# Side-chain edits in a minibinder against a beta-ketoacyl synthase domain protein

The target is a beta-ketoacyl synthase N-terminal domain-containing protein from Actinomycetes.

Target sequence: MTGTRSTAEATLGARVVDARWPESDVDTLPSIPGFILSDFTPLVAAVAERCLRVHHGEPPADPARAARTGLVLASARGDTTTLRIVTEAVAAGRRVPPLLFFQSNPNAVLGHVAARWGLGGPVVCVSPTGDPMADALACAELLIDAGDADEAVVVVAELGEDGDQTGGAEALLVTAEGRA

Starting binder: GKTYVLYEMGSLRATAKIEEKSLTLTFVDKNDPDDPVEVKYPIKSKRRIFTFQFPNIDPKKGPWTTVVIIVN

Computed backbone of the complex, before any changes:
């Protein structure tokens, strides 16, 4: 361990939980009412809620803690399945249900998670410029250092190539070391 | 509170209305204005920050238009 992060656990001393999808060859994605045609939304929700369940139990989370819990999503391409459907229809002059327009926003599912768990902190989506998890963690650390959150779930997620592959996601629940 | 247009894409429009205890986003097709989708975000704490990324049709603008809403 040179000048590298001497320990991921030490840097993640504020890290409480991590989750990923898939966890196994038989891992499946949940159906989420109100979100259709794409695996992006369930992919994000699956890993975020796995972190929240380990840390907070069943939804909704304790109101005092949840009021100070943020969500950060980093995805370079977002919901490419929904994006293609919407942009092609708009370019062709065809009607697109407003639900799909909402869903094409890559952080649409963060509202669902926040509502289900009672989370009152920041809801942020970032476009990564380097390593997505590092960028998402940097965002979460800034929010915590600024006093906008006491903890955050950060998610990185990408759909697979060609739209037929689900892709993958990872989430971390982080807290401020020595936090209020 | 005021209503702000966040983004438009063809006939599709996203707007936000900021109220004392909630941020409401409304997504509508202007050609079918009676069938909107509303999403509400509660405002439970100071400095509630929301960012939304909308996909660009014009590739010259990059992949996203990002809207940041900060409620104090």
């Amino acid at each position: 361990m040179t000048g590298t992060r001497s320990t991921a656990e030490a840097t993640l001393g504020a890290r409480v939980v991590d989750a990923r999808w898939p966890e196994s060859d038989v891992d499946t994605l949940p159906s989420i009412p109100g979100f259709i045609l794409s695996d992006f939304t369930p992919l994000v929700a699956a890993v975020a809620e796995r972190c929240l369940r380990v840390h907070h139990g069943e939804p909704p989370a304790d109101p005092a803690r949840a009021a100070r819990t943020g969500l950060v999503l980093a995805s370079a391409r977002g919901d490419t399945t929904t994006l293609r459907i919407v942009t092609e229809a708009v370019a062709a002059g065809r009607r697109v249900p407003p639900l799909l327009f909402f869903q094409s926003n890559p952080n649409a599912v963060l509202g669902h998670v926040a509502a289900r768990w009672g989370l009152g902190g920041p809801v942020v989506c970032v476009s990564p410029t380097g390593d997505p998890m590092a960028d998402a963690l940097a965002c979460a650390e800034l929010l915590i250092d600024a006093g906008d959150a006491d903890e955050a779930v950060v998610v990185v997620a990408e759909l697979g190539e060609d739209g037929d592959q689900t892709g993958g996601a990872e989430a971390l629940l982080v807290t401020a070391e020595g936090r209020a | 509170g005021k209503t702000y247009v966040l983004y438009e894409m063809g006939s599709l429009r996203a707007t936000a209305k900021i109220e004392e205890k909630s941020l409401t986003l409304t997504f509508v097709d202007k050609n079918d204005p009676d069938d909107p989708v509303e999403v509400k975000y509660p405002i439970k704490s100071k400095r509630r920050i929301f960012t939304f990324q909308f996909p660009n049709i014009d590739p010259k603008k990059g992949p996203w238009t990002t809207v940041v809403i900060i409620v104090n």

Every structure and effect described here is computed, not measured.

1. Asn31Lys with Val39Gln is expected to enhance affinity greatly. The binder's Lys31 reaches target Arg95 from a loop position that had no stable contact. On a binder strand, Gln39 keeps valine's packing against target Phe102, adds Gly111 and hydrogen bonds to the Ala108 backbone. Its longer, amide-tipped side chain probably suits this helical surface, though the two edits are not separated here. This mutant becomes the running best.

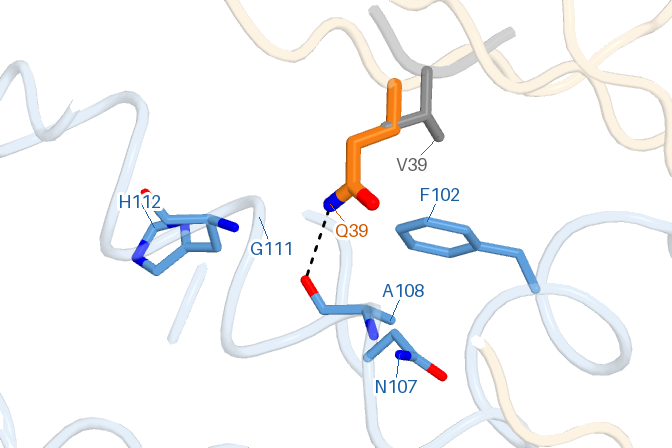
Val39Gln near target Phe102, Ala108 and Gly111, with the old side chain gray, the new one orange and target residues blue. Here and below, any dashes link polar atoms that lie close in one sampled model; only those that persist from model to model count as bonds in the text.

2. Ile49Tyr underperforms the running best in silico. This binder strand position keeps its backbone pairing with target Val123 and its contact with Asp148, while the ring adds packing on Val124 and Leu143. The extra contacts do not explain the loss, though the ring may fit awkwardly. Ile49 stays.

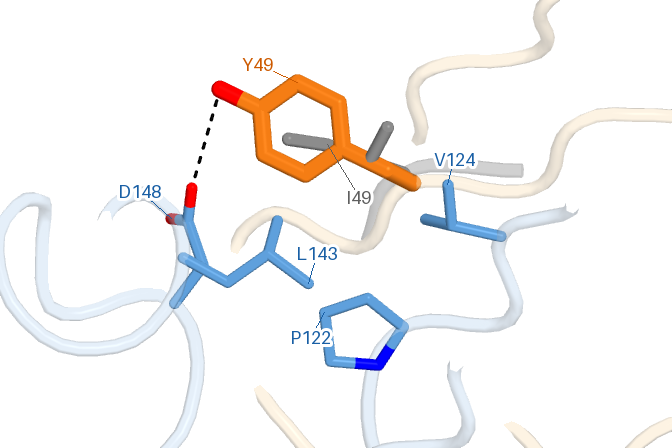
Ile49Tyr beside target Val124, Leu143 and Asp148.

3. Ala14Leu is expected to reduce affinity. From a binder strand, both side chains rest on target Phe101, so the added bulk finds no new partner. The binder's Gln39 also loses contact with target Gly111, suggesting that leucine nudges the binder out of place. Alanine is retained.

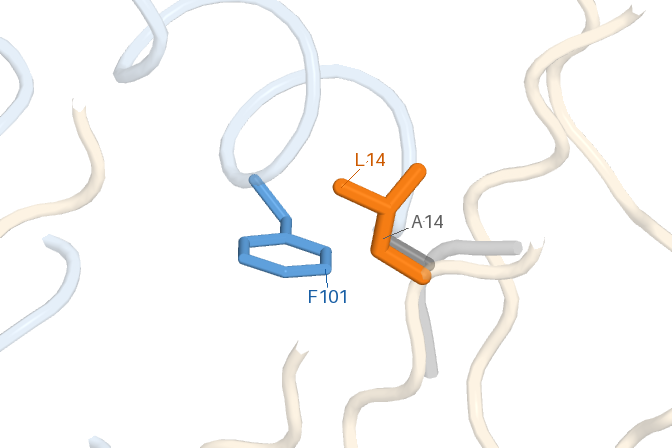
Ala14Leu next to target Phe101.

4. With Phe27Gly, predicted affinity falls sharply. The binder's ring packed against target Phe101 and Phe102, whereas glycine only grazes Pro98 and Phe102. Removing the side chain probably leaves a hole in an aromatic cluster, and glycine also tends to destabilize strands. The edit is dropped.

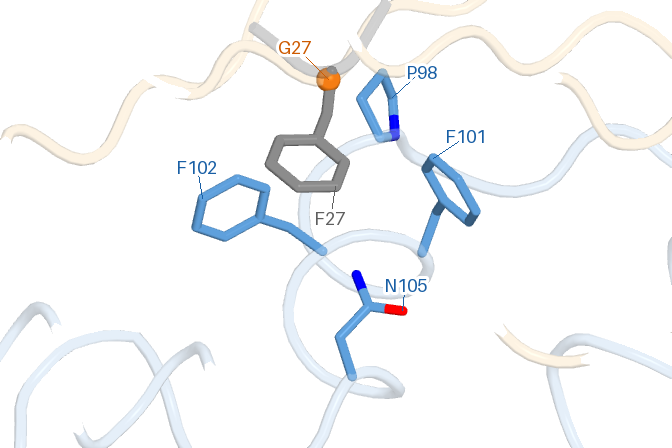
Phe27Gly facing target Pro98, Phe101 and Phe102.

5. Pro36Ala with Gln53Leu outperforms the running best in silico. Ala36, in a binder loop, just brushes target Pro98. The binder's Leu53 gives up glutamine's hydrogen bond to target Ser127, keeps the contacts with Asn107 and Cys125, and adds packing on Pro106 and Val126. Leucine plausibly suits these nonpolar neighbors, but either edit could be responsible. Both are carried forward.

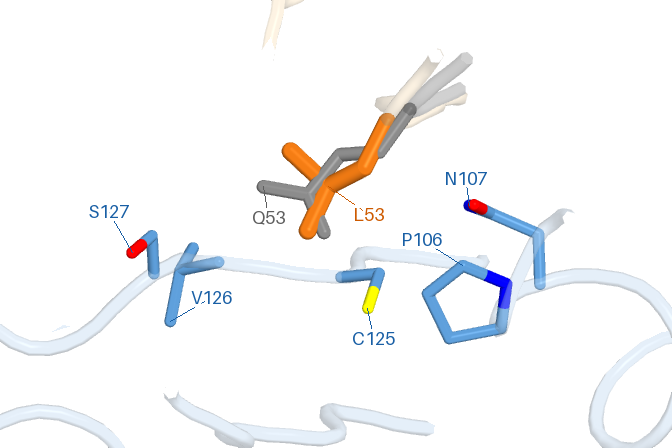
Gln53Leu among target Pro106, Cys125, Val126 and Ser127.

6. Arg48Tyr is expected to reduce affinity. On the binder strand that pairs with the target, arginine hydrogen bonds to the backbone of target loop residues Leu119, Gly120 and Gly121. Tyrosine keeps only the packing on Gly120, probably because it cannot match arginine's array of donors. Arg48 remains.

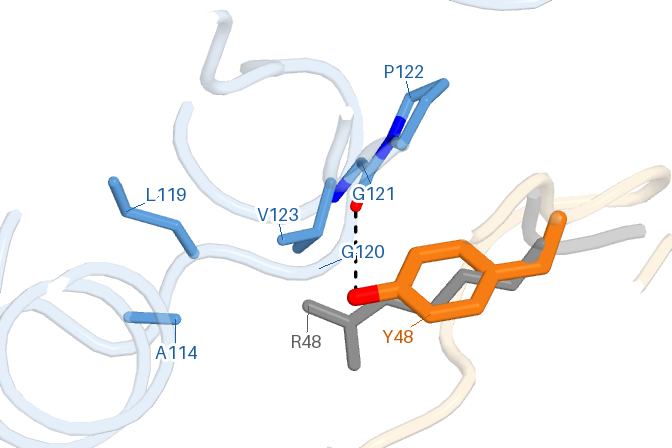
Arg48Tyr beside target Leu119, Gly120 and Gly121.

7. Phe27Asn with Gln39Trp underperforms by a wide margin in silico. The binder's Asn27 still meets target Phe101 and Phe102, but offers them a small polar group in place of a ring. Trp39 adds contact with target His112 and moves the hydrogen bond from the Ala108 backbone to that of Gly111. Lost aromatic packing would fit mutant 4, although tryptophan's bulk may also cost something. Neither edit is kept.

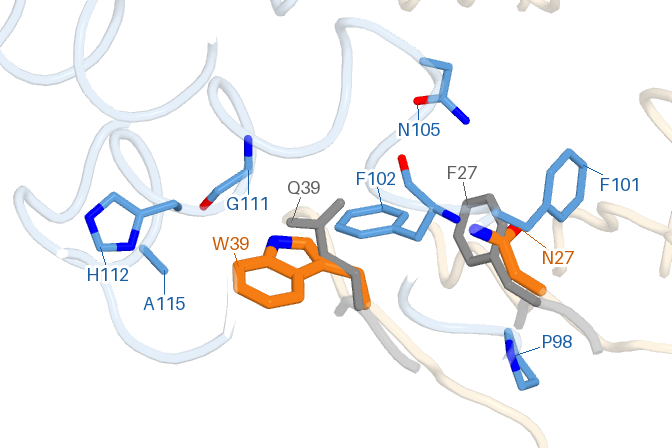
Phe27Asn and Gln39Trp with target Phe101, Phe102, Gly111 and His112.

8. A large drop in affinity is predicted for Leu12Glu with Phe27Met. Glu12, on a binder strand, loses leucine's contact with target Val90 and sets a charge against nonpolar Val96 and Phe101. Met27 still reaches target Phe101 and Phe102, but lacks a flat aromatic face. Either change could weaken this hydrophobic patch, and both are discarded.

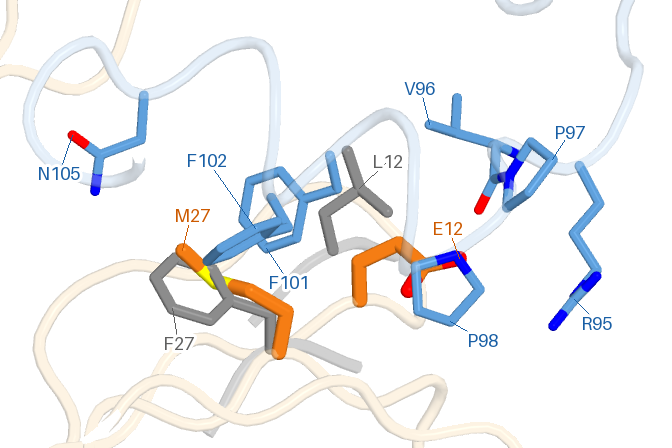
Leu12Glu and Phe27Met near target Val96, Phe101 and Phe102.

9. Gln39Val with Leu53Asn is expected to reduce affinity greatly. Back at valine, binder position 39 touches only target Phe102, losing Gly111 and the hydrogen bond to Ala108. The binder's Asn53 gains a hydrogen bond to the target's Cys125 backbone but loses Val126. The result agrees with a role for Gln39 in mutant 1, though asparagine may share the blame. The running best is unchanged.

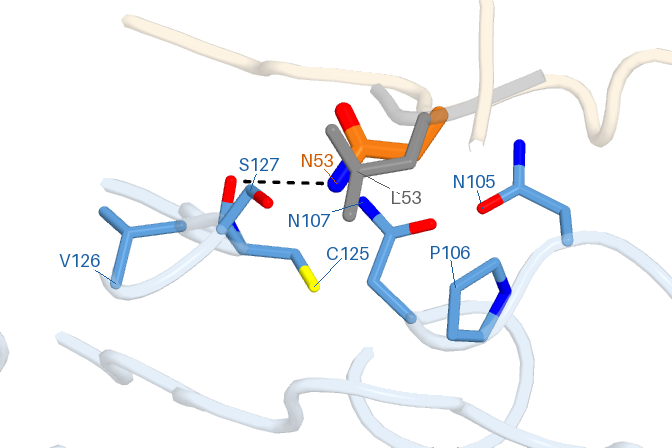
Leu53Asn among target Asn105, Pro106, Cys125 and Val126.

10. In silico, Val37Phe with Arg48Phe underperforms the running best. Phe37, on a binder strand, covers the same target residues as valine: Pro98, Leu99 and Phe102. The binder's Phe48 has no side-chain donor and hardly reaches the target's glycine loop. Losing arginine's hydrogen bonds could account for the result, as in mutant 6, so the effect of Phe37 is uncertain. Neither is adopted.

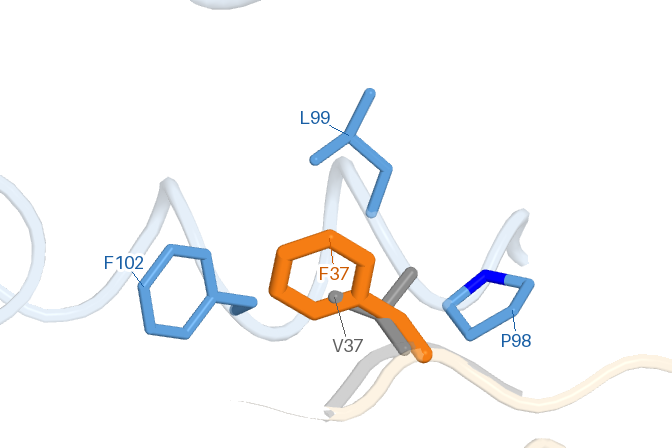
Val37Phe against target Pro98, Leu99 and Phe102.

11. Arg48Pro is expected to reduce affinity. Proline makes no lasting contact with the target, so the hydrogen bonds to its Leu119, Gly120 and Gly121 disappear. The binder's Lys44 picks up contacts with target Gly118 and Gly120, apparently too little to compensate. Arginine stays.

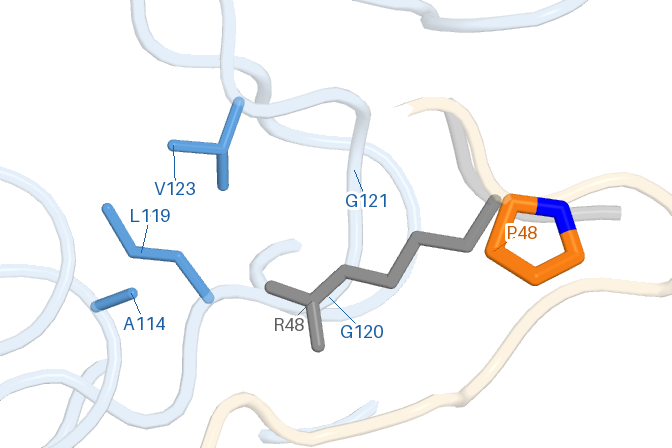
Arg48Pro near target Leu119, Gly120 and Gly121.

12. Lys31Asn with Leu53Gln leaves predicted affinity about the same. Both edits restore starting residues. Binder position 31 loses a hydrogen bond to the target's Gly93 backbone, while Gln53 trades packing on target Pro106 and Val126 for the hydrogen bond to Ser127. Unless the effects cancel, neither Lys31 nor Leu53 is essential, which points toward Gln39 and perhaps Ala36 for the earlier gains. The running best keeps Lys31 and Leu53.

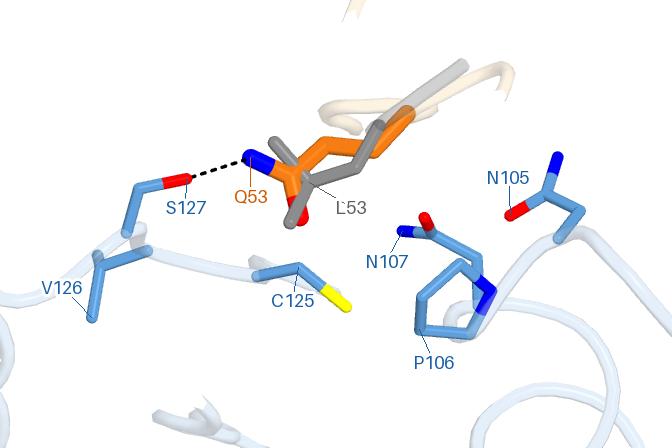
Leu53Gln near target Pro106, Cys125, Val126 and Ser127.

13. Ser45Asp with Phe50Leu performs on a par with the running best in silico. In a binder loop, serine only skimmed target Gly120, and aspartate makes no persistent contact. The binder's Leu50 packs on target Val123 as phenylalanine did, suggesting that a smaller hydrophobic side chain suffices there. The edits are not carried forward.

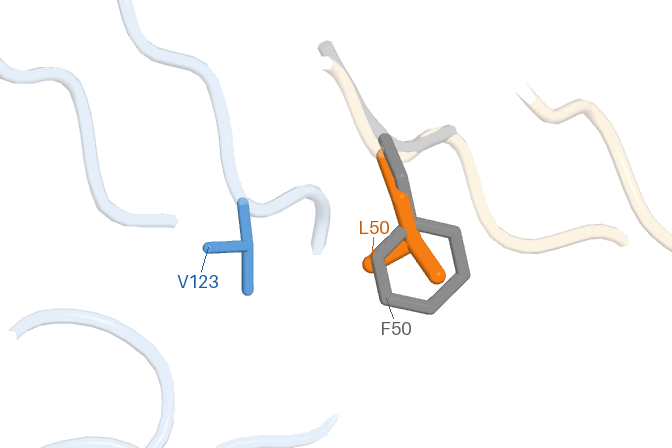
Phe50Leu beside target Val123.

14. Val28Thr is expected to enhance affinity. On a binder strand, valine lightly touched target Pro98 and Phe101, and the similarly shaped but more polar threonine brushes only Pro98. Nearby, the binder's Asp29 swaps a hydrogen bond to target Val96 for a salt bridge with Arg95, and its Met9 regains target Phe101. Those shifts also appear in mutant 12 without benefit, so the contacts do not clearly explain the gain. This mutant becomes the running best.

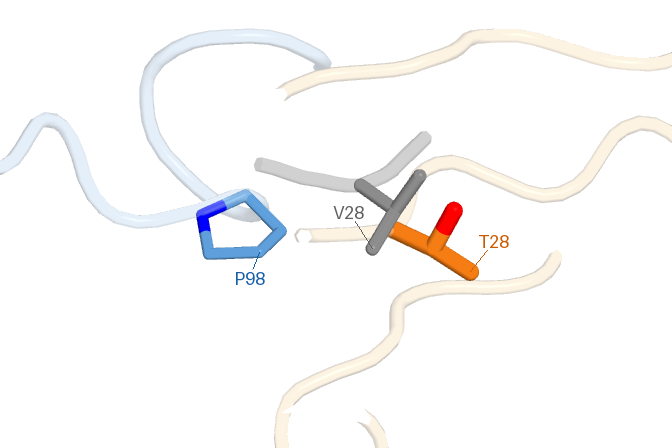
Val28Thr near target Pro98.

15. Thr51Glu makes no appreciable difference in silico. Both binder residues pair with the backbone of target Val123 and Cys125 and pack on Val124. These hydrogen bonds run between main chains, which probably explains the tolerance for a longer, charged side chain. Threonine is retained.

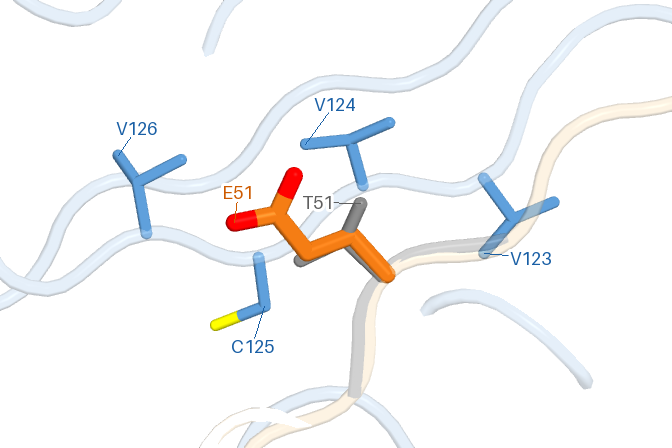
Thr51Glu alongside target Val123, Val124 and Cys125.

16. Arg48His with Ile49Trp underperforms in silico. The binder's His48 keeps hydrogen bonds to target Gly120 and Gly121 but misses Leu119. Trp49 adds packing on target Pro122, Val124 and Leu143 and a hydrogen bond to Asp148. Either the shorter donor or the bulky ring could be at fault, echoing mutants 6 and 2. Both edits are dropped.

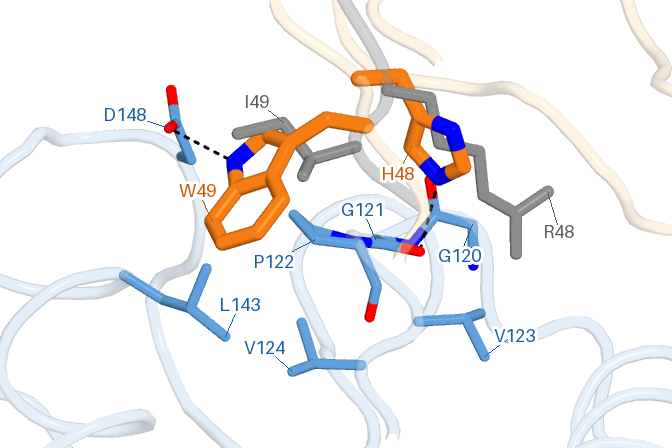
Arg48His and Ile49Trp with target Gly120, Gly121, Val124, Leu143 and Asp148.

The best design overall is mutant 14, which carries Val28Thr, Asn31Lys, Pro36Ala, Val39Gln and Gln53Leu. It far outperforms the starting binder in silico, and its interface is predicted with confidence.

Final binder: GKTYVLYEMGSLRATAKIEEKSLTLTFTDKKDPDDAVEQKYPIKSKRRIFTFLFPNIDPKKGPWTTVVIIVN

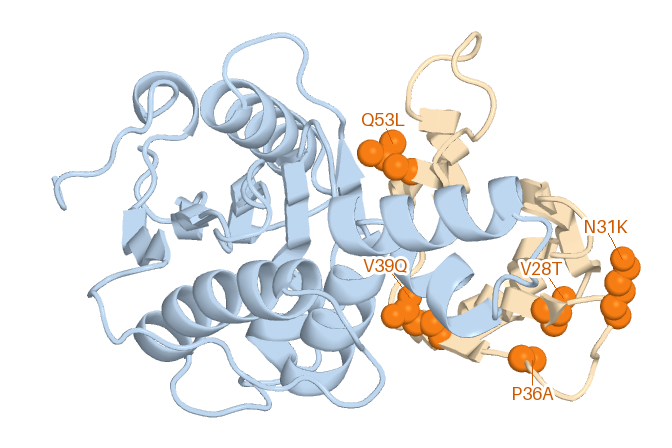
The final complex, with the target pale blue, the binder pale orange and side chains that differ from the start as orange spheres.

Against this target, the predictions favor a binder that covers the hydrophobic patch around Phe101 and Phe102, pairs a strand with Val123 and Cys125, and supplies donors to exposed backbone. On the binder, that means an aromatic Phe27, a small Ala14 and probably a nonpolar Leu12 at the patch. Gln39 appears well suited to reach target Ala108, and Arg48 beats every tested alternative at the target's glycine loop. Threonine is preferred to valine at binder position 28, for unclear reasons, while positions 31, 45, 50, 51 and 53 seem more forgiving.

The predictions argue against removing the ring at binder position 27, replacing Arg48, enlarging Ala14 or putting a large aromatic residue at position 49, where added contacts bring no predicted gain.